A nanobody against a Microbacterium HNH protein

Our target is an HNH endonuclease signature motif containing protein from Microbacterium, with this sequence: MLSPRNRGDSSATRRASMSSAIPAKVRRAVAERSGGQCERCFSAGPLELHHRKFRSRGGKHTVENLVALCGWGNHTGCHGKAHTDGDGGWSVHSWDNPRHIPVRDDAGRLWWLLPNATRQEVTEPPF

Our starting nanobody, numbered sequentially along its chain, is: DVQLVESGGGLVQPGGSLRLSCAASESSLSRYVIAWYRQGPGEQRELVAVIFTGGSTYYADSVKGRFTISRDNAKNMVYLLMSNLRPEDTAVYYCNRLVPDPWGQGTQVTVSS

The two are predicted to dock like this:
């Protein structure tokens, strides 16, 4: 008989979290923002999470830094493009704060990616 | 802080063209996303165009097809080429980073018959 009481036993979960996996709460928040579509091209196919500021450049597991993109294994689709040519905010430099770099989608719109896990079209100065 | 100076404004007839310039005195513009904004008489400042560090661009709907933002990293300049100008383009134009430092003085563009 299944016992859900011990599913949250912290030992295995803590180790997984310490291995730098993206927290489940953050994964769900980015998925909700995306509405099941690639945030760049709007494809409804399978999506992967991409760090705009790469982990190697100090990028963190935050909703401002993570985007849901189509493609597989960093090689195809918009995820692959973000690794080979991420201009338009899909990859950012080590000196950038992802909160301050919008993304330009394939429809030509600019979006702030906000800490509350929403996106807001850039139409006015941010201040 | 990046200090940017706008120039190239003036009085022009409807249908005319102008090229605005954005210069930085002490910082390399190649590192930043740069935007042009404008503010008409009694209006709020609005975003006009953006250029990313790799050359991708964005334009407000009101200027698409008429304005071109460009970057010359060798000269450390960003430009706004404005074509087919209309009286409603009359404004003070500013360049800044997309998350701006203090605003410069801007450059006045007046489109008048």
């Amino acid at each position: 008989m299944l016992s859900p009481r011990n599913r949250g036993d912290s030992s295995a979960t803590r180790r997984a979290s310490m291995s730098s996996a993206i927290p489940a709460k953050v994964r769900r928040a980015v998925a909700e923002r995306s509405g099941g579509q690639c945030e760049r091209c709007f494809s409804a196919g399978p999506l992967e999470l991409h760090h705009r500021k790469f982990r190697s450049r100090g990028g963190k597991h935050t909703v401002e830094n993570l985007v849901a993109l189509c493609g597989w294994g960093n090689h195809t689709g918009c995820h692959g493009k973000a690794h080979t040519d991420g201009d338009g905010g899909w990859s950012v430099h080590s000196w950038d704060n992802p909160r301050h770099i919008p993304v330009r989608d394939d429809a030509g719109r600019l979006w702030w990616l906000l800490p509350n896990a929403t996106r807001q079209e850039v139409t006015e100065p941010p201040f | 802080d990046v200090q940017l100076v706008e120039s190239g404004g003036g009085l022009v007839q409807p249908g005319g063209s102008l090229r605005l310039s954005c210069a930085a005195s002490e910082s390399s513009l190649s590192r930043y996303v740069i935007a042009w904004y404008r503010q008409g008489p009694g209006e709020q400042r609005e975003l006009v165009a953006v250029i990313f560090t790799g050359g991708s661009t964005y334009y407000a709907d009101s200027v698409k097809g008429r304005f071109t933002i460009s970057r010359d990293n060798a000269k450390n300049m960003v430009y706004l080429l404005m074509s087919n100008l209309r009286p409603e383009d009359t404004a003070v134009y500013y360049c800044n980073r997309l998350v701006p430092d203090p605003w410069g003085q801007g450059t006045q563009v007046t489109v008048s018959s």

All structures and effects here are computed, and none comes from an experiment.

The first design makes two mutations in the binder, Ser56→Asp and Val99→His. Ser56, in CDR2, hydrogen-bonds to the target's Asp87, while Val99, in CDR3, rests against the target's His100, Trp112 and Phe127. Adding the pair should make binding tighter, so this becomes our template, the best design so far. Asp56 keeps a backbone hydrogen bond to Asp87 and lies against Gly88, though it brings two negative charges close together. His99 only grazes Phe127, and the binder's framework Leu47 gains a backbone hydrogen bond with the target's Thr123. We cannot credit either mutation alone.

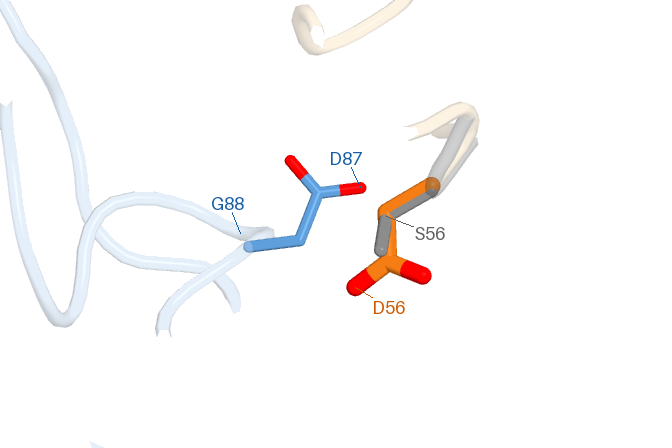
Ser56→Asp beside the target's Asp87 and Gly88, with the old side chain gray, the new one orange and target residues blue. Dashes in these pictures mark polar contacts in a single prediction; the text follows the consensus of the predictions, so the two can differ.

Next come Arg31→Gly and Phe52→Met. Arg31, in CDR1, lies against the target's Trp95 and makes a backbone hydrogen bond with it, and Phe52, in CDR2, covers Gly88, Gly89, Arg104 and Leu110. Relative to the template, these changes are predicted to give a far poorer binder. The nanobody adopts a different pose, with Gly31 making no lasting contact and Met52 meeting the target's Val122 and Thr123. Losing one or both original contacts probably unseats it.

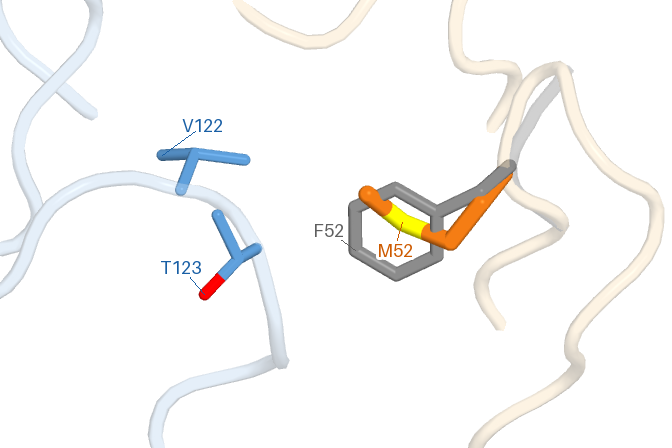
Phe52→Met with the target's Val122 and Thr123, the old binder overlaid on the new pose.

Now take Tyr58→Asp, in CDR2, where the tyrosine leans on the target's Arg109 and Leu110. Against the template, this variant loses heavily on predicted affinity. No reliable pose emerges. A short, charged side chain is presumably a poor substitute for a ring covering leucine, even with an arginine nearby.

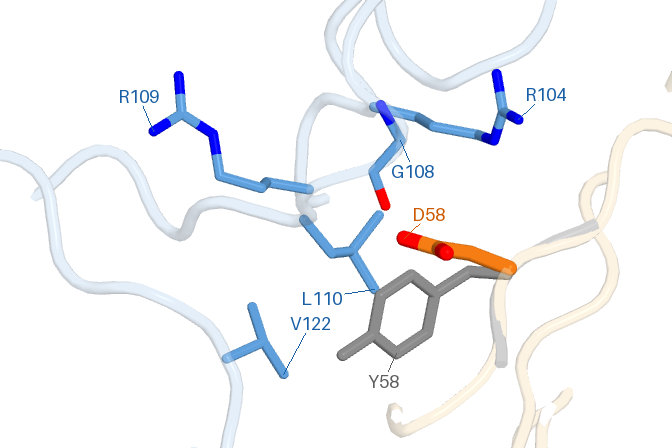
Tyr58→Asp on the template's pose, near the target's Arg104, Arg109 and Leu110.

We turn to Asp56→Ser with Pro100→Arg. Asp56 sits against the target's Asp87 and Gly88, and Pro100, in CDR3, against His100 and Phe127. Adding these mutations should make binding much weaker. The complex cannot be modelled with confidence. Since the starting nanobody docks with serine at 56, suspicion falls on the long, charged arginine, though it is not tested alone.

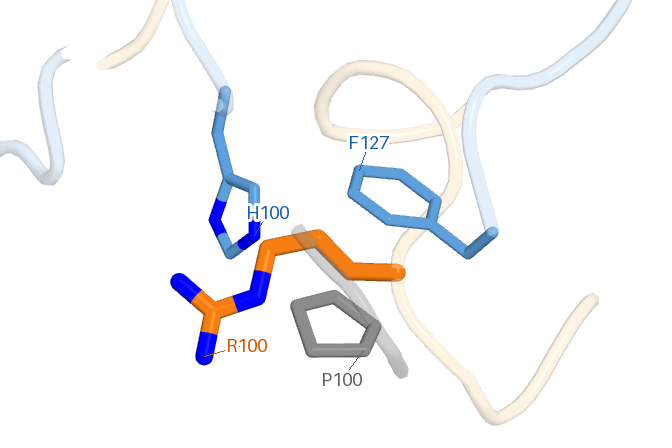
Pro100→Arg on the template's pose, beside the target's His100 and Phe127.

Pro100→Ser replaces the same proline, with its contacts to the target's His100 and Phe127. The result is predicted to be about as good a binder as the template, which we keep. Ser100 only brushes Pro126 and Phe127, but the binder's Phe52 now reaches the target's Pro102, and its His99 meets the target's His100. Those gains may offset the loss.

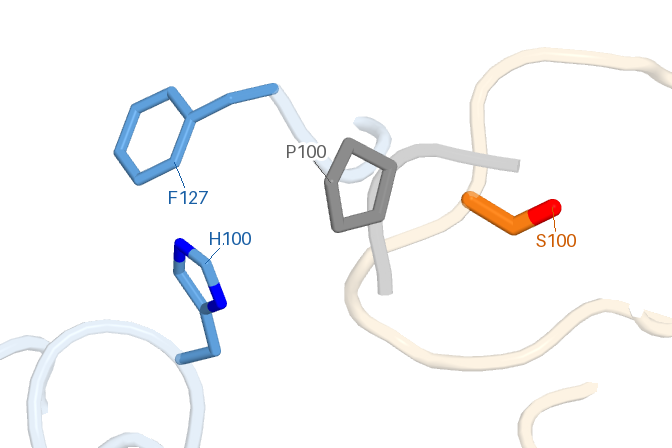
Pro100→Ser beside the target's His100 and Phe127.

Nearby in CDR3 we have Leu98→Arg. The leucine nestles against the target's Pro102 and Trp112. Against the template, the arginine variant is expected to lose badly on affinity. It finds no convincing pose, plausibly because it pushes a bulky charge into a nonpolar patch.

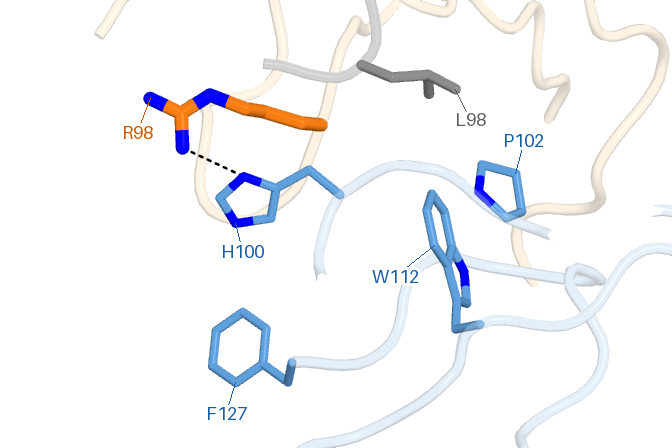
Leu98→Arg among the target's His100, Pro102, Trp112 and Phe127.

With Pro100→Gln we return to the proline that touches the target's His100 and Phe127. Adding this mutation should make binding weaker. Gln100 scarcely reaches His100. Although the binder's His99 picks up the target's Pro125, framework Trp103 loses that contact, and Leu47 loses its hydrogen bond with Thr123. The longer side chain may disturb how the framework sits.

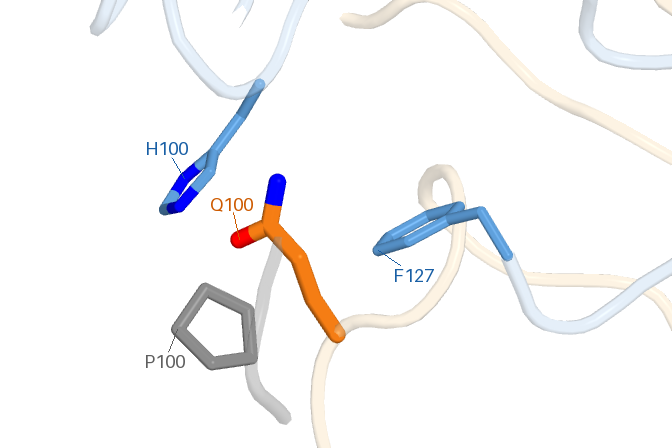
Pro100→Gln beside the target's His100 and Phe127.

Leu98→Ala shortens the side chain that lies on the target's Pro102 and Trp112. Relative to the template, it makes an equivalent binder in the predictions, and we keep leucine. Ala98 makes only glancing contact with the target's His100, Ile101 and Phe127, and the binder's Asp56 slips off Gly88. The contacts don't explain the tie, but a small nonpolar residue seems tolerable here.

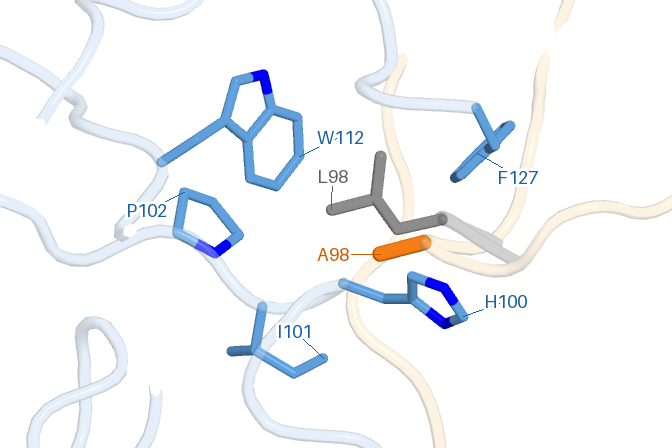
Leu98→Ala among the target's His100, Ile101, Pro102, Trp112 and Phe127.

Consider Asn96→Gly together with Leu98→Lys. In CDR3, Asn96 just skims the target's Phe127, while Leu98 sits on Pro102 and Trp112. This variant loses to the template by a wide margin on computed affinity. No dependable pose is found. Lysine may repeat arginine's problem, although glycine could also loosen the loop.

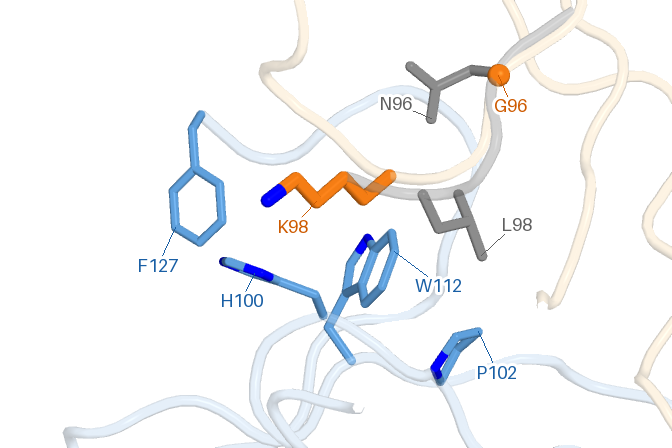
Leu98→Lys and Asn96→Gly, with the target's His100, Pro102, Trp112 and Phe127.

Back in CDR2 we have Thr57→Lys, where the threonine makes a backbone hydrogen bond with the target's Arg104. Adding this mutation should make binding tighter, and it becomes the template. Lys57 keeps that bond and adds no contact. However, the binder's Asp56 no longer holds its charge close to the target's Asp87, so the benefit may be indirect relief of that repulsion.

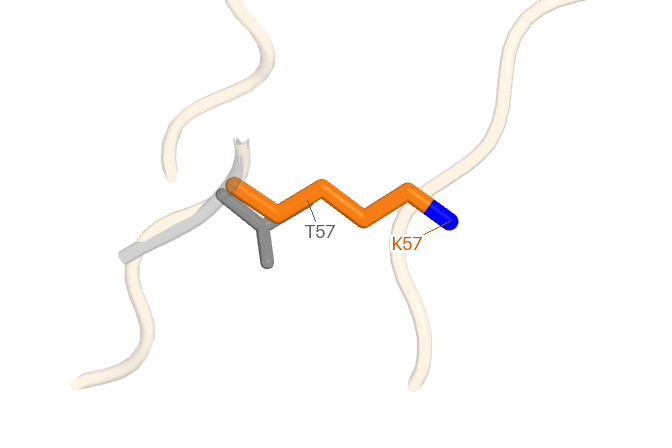
Thr57→Lys, with no target residue near enough to be drawn.

The next design pairs Gly55→Asn with Leu98→Ile. Gly55, in CDR2, has a backbone hydrogen bond with the target's Asp87, and Leu98 contacts Pro102 and Trp112. Together they are predicted to make a better binder than the template, and we carry both forward. Each new residue keeps its predecessor's contacts, while the binder's Pro100 shifts from the target's His100 and Phe127 to Pro126. A subtly better fit is possible, but we cannot say which mutation supplies it.

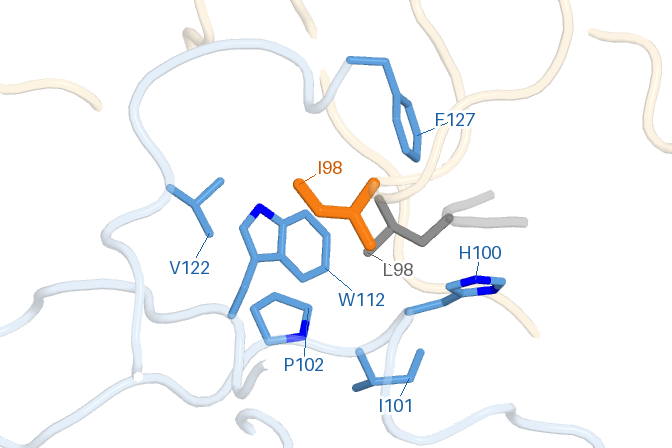
Leu98→Ile among the target's His100, Ile101, Pro102, Trp112, Val122 and Phe127.

Now comes His99→Trp, where the binder's histidine touches only the target's His100. Against the template, this variant wins on predicted affinity and takes its place. Trp99 spreads across the target's Arg99, His100, Trp112, Pro126 and Phe127, and hydrogen-bonds to His100. The binder's Pro100 also regains Phe127. The large indole probably fills space that histidine leaves open, while still offering a hydrogen-bond donor.

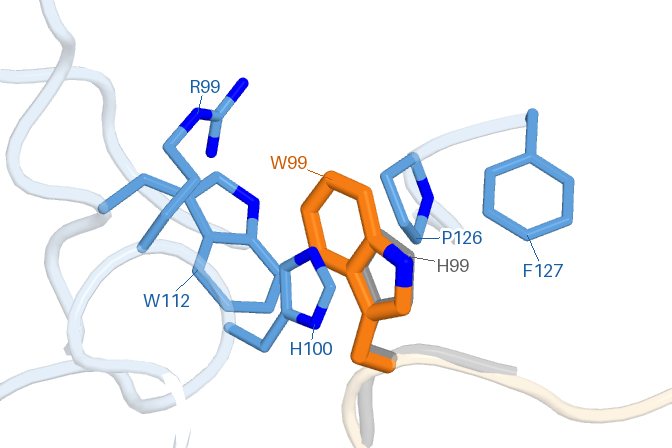
His99→Trp with the target's Arg99, His100, Trp112, Pro126 and Phe127.

We then combine Lys57→Thr and Ile98→Gly. Lys57 has the backbone bond to the target's Arg104, and Ile98 rests on Pro102 and Trp112. Adding these mutations should make binding far weaker. The pose becomes uncertain. Earlier designs dock with Thr57, so the likelier cause is glycine, which removes the nonpolar side chain and makes CDR3 more flexible, but the two effects are not separated.

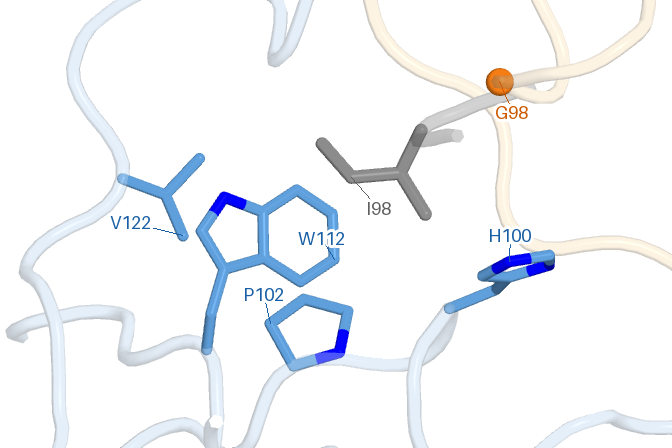
Ile98→Gly on the template's pose, near the target's His100, Pro102, Trp112 and Val122.

Asp56→Asn removes a charge with little change in shape. In the current template, the aspartate forms a salt bridge with the target's Arg104, besides contacting Asp87 and Gly88. Relative to the template, the mutation is expected to make a poorer binder. Asn56 keeps the contacts with Asp87 and Gly88 but offers Arg104 only a hydrogen bond, which suggests that the charge itself matters.

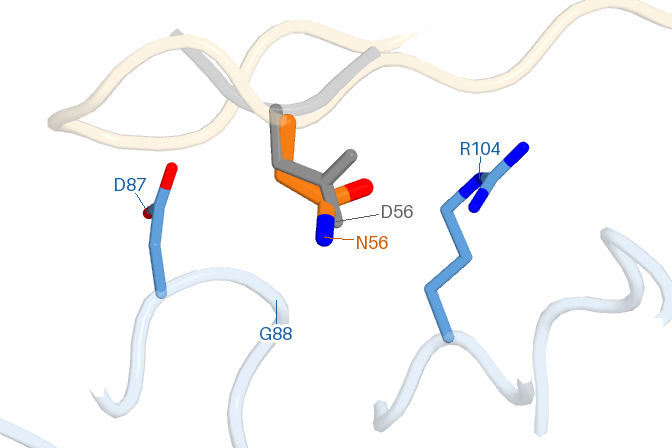
Asp56→Asn with the target's Asp87, Gly88 and Arg104.

Next, Asp56→Ser is joined by Trp99→Thr. The aspartate pairs with the target's Arg104, and the tryptophan spans the patch around His100, Trp112 and Phe127. Against the template, this variant loses heavily on modelled affinity. Ser56 hydrogen-bonds to Asp87 but has no salt bridge, and Thr99 hardly reaches His100 and Phe127. The binder's Pro100 trades the target's Pro126 for His100. Both mutations probably contribute.

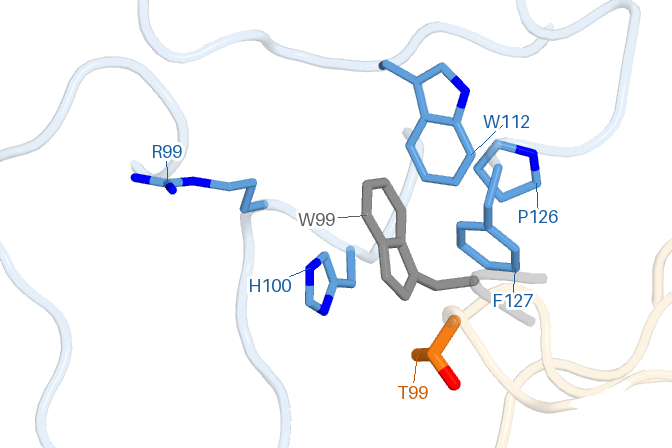
Trp99→Thr with the target's Arg99, His100, Trp112, Pro126 and Phe127.

Ile98→Thr puts a hydroxyl into the branched side chain facing the target's Pro102 and Trp112. Adding it should make binding much weaker. Thr98 keeps both contacts and even hydrogen-bonds to the backbone of the target's His100. Yet amid other shifts, the binder's Trp99 loses Trp112, its Pro100 loses Pro126, and its Leu47 no longer lies against Thr123. Since alanine is tolerated in an earlier template, polarity looks a likelier problem than size.

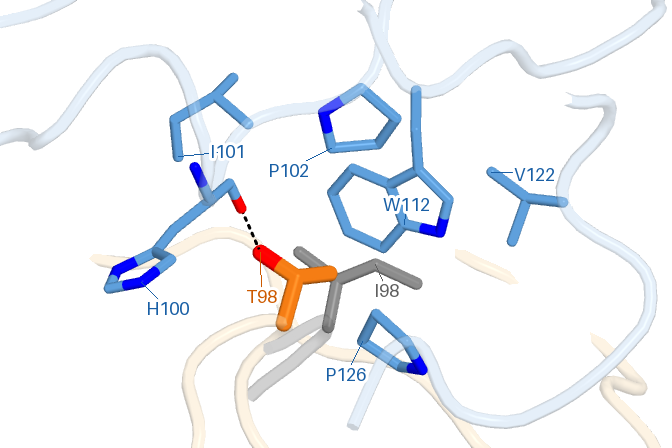
Ile98→Thr among the target's His100, Ile101, Pro102, Trp112, Val122 and Pro126.

Pro100→Thr replaces a proline that now lies on the target's Pro126 and Phe127. Relative to the template, it is predicted to make a far poorer binder. Thr100 has no persistent contact, though the binder's Phe52 gains the target's Pro102. Serine's earlier tie shows that proline is not always essential, so threonine's branching or the remodelled CDR3 around it may explain the difference.

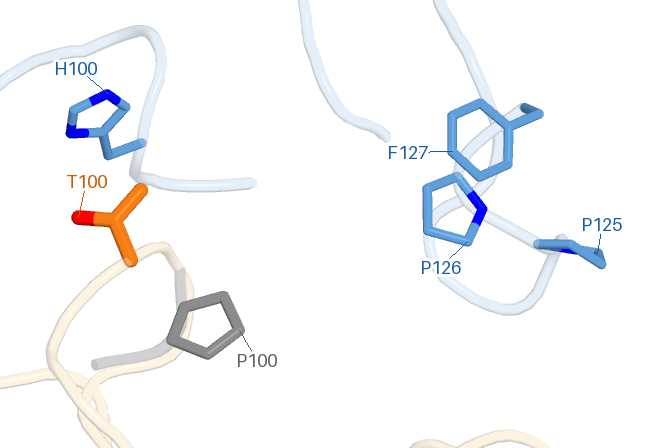
Pro100→Thr beside the target's His100, Pro125, Pro126 and Phe127.

The best design overall carries Gly55→Asn, Ser56→Asp, Thr57→Lys, Leu98→Ile and Val99→Trp. It has a confidently modelled interface and is predicted to bind far better than the starting nanobody. Its sequence is: DVQLVESGGGLVQPGGSLRLSCAASESSLSRYVIAWYRQGPGEQRELVAVIFTGNDKYYADSVKGRFTISRDNAKNMVYLLMSNLRPEDTAVYYCNRIWPDPWGQGTQVTVSS

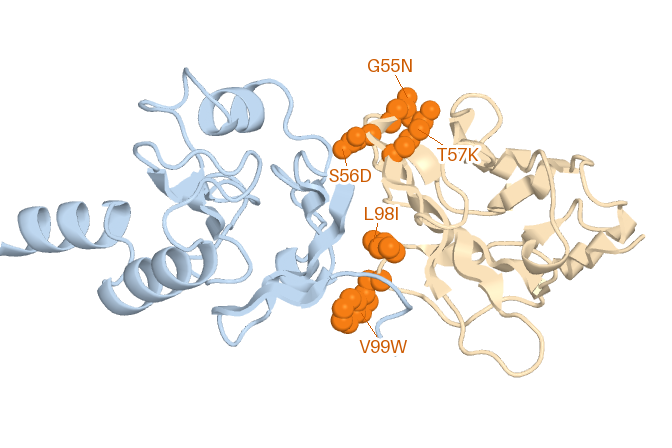
The final complex, with the target pale blue, the binder pale orange and the side chains that differ from the start as orange spheres.

So what does this target want? In CDR2, the predictions favor backbone hydrogen bonds from positions 54 to 57 to the target's Asp87 and Arg104, a negative charge at 56 to pair with Arg104, and lysine over threonine at 57. They favor keeping the aromatic Tyr58 over the target's Leu110. The binder's Phe52 and Arg31, changed only together, are also worth keeping, as are the framework contacts with the target's Thr123 and Pro125.

In CDR3, the predictions favor a nonpolar residue such as isoleucine at 98, against the target's Pro102 and Trp112, and a tryptophan at 99 to cover the patch around His100 and Phe127. Proline is the safest choice at 100. They argue against charged or polar side chains at 98, and probably glycine too, against glutamine or threonine at 100, and against aspartate at 58.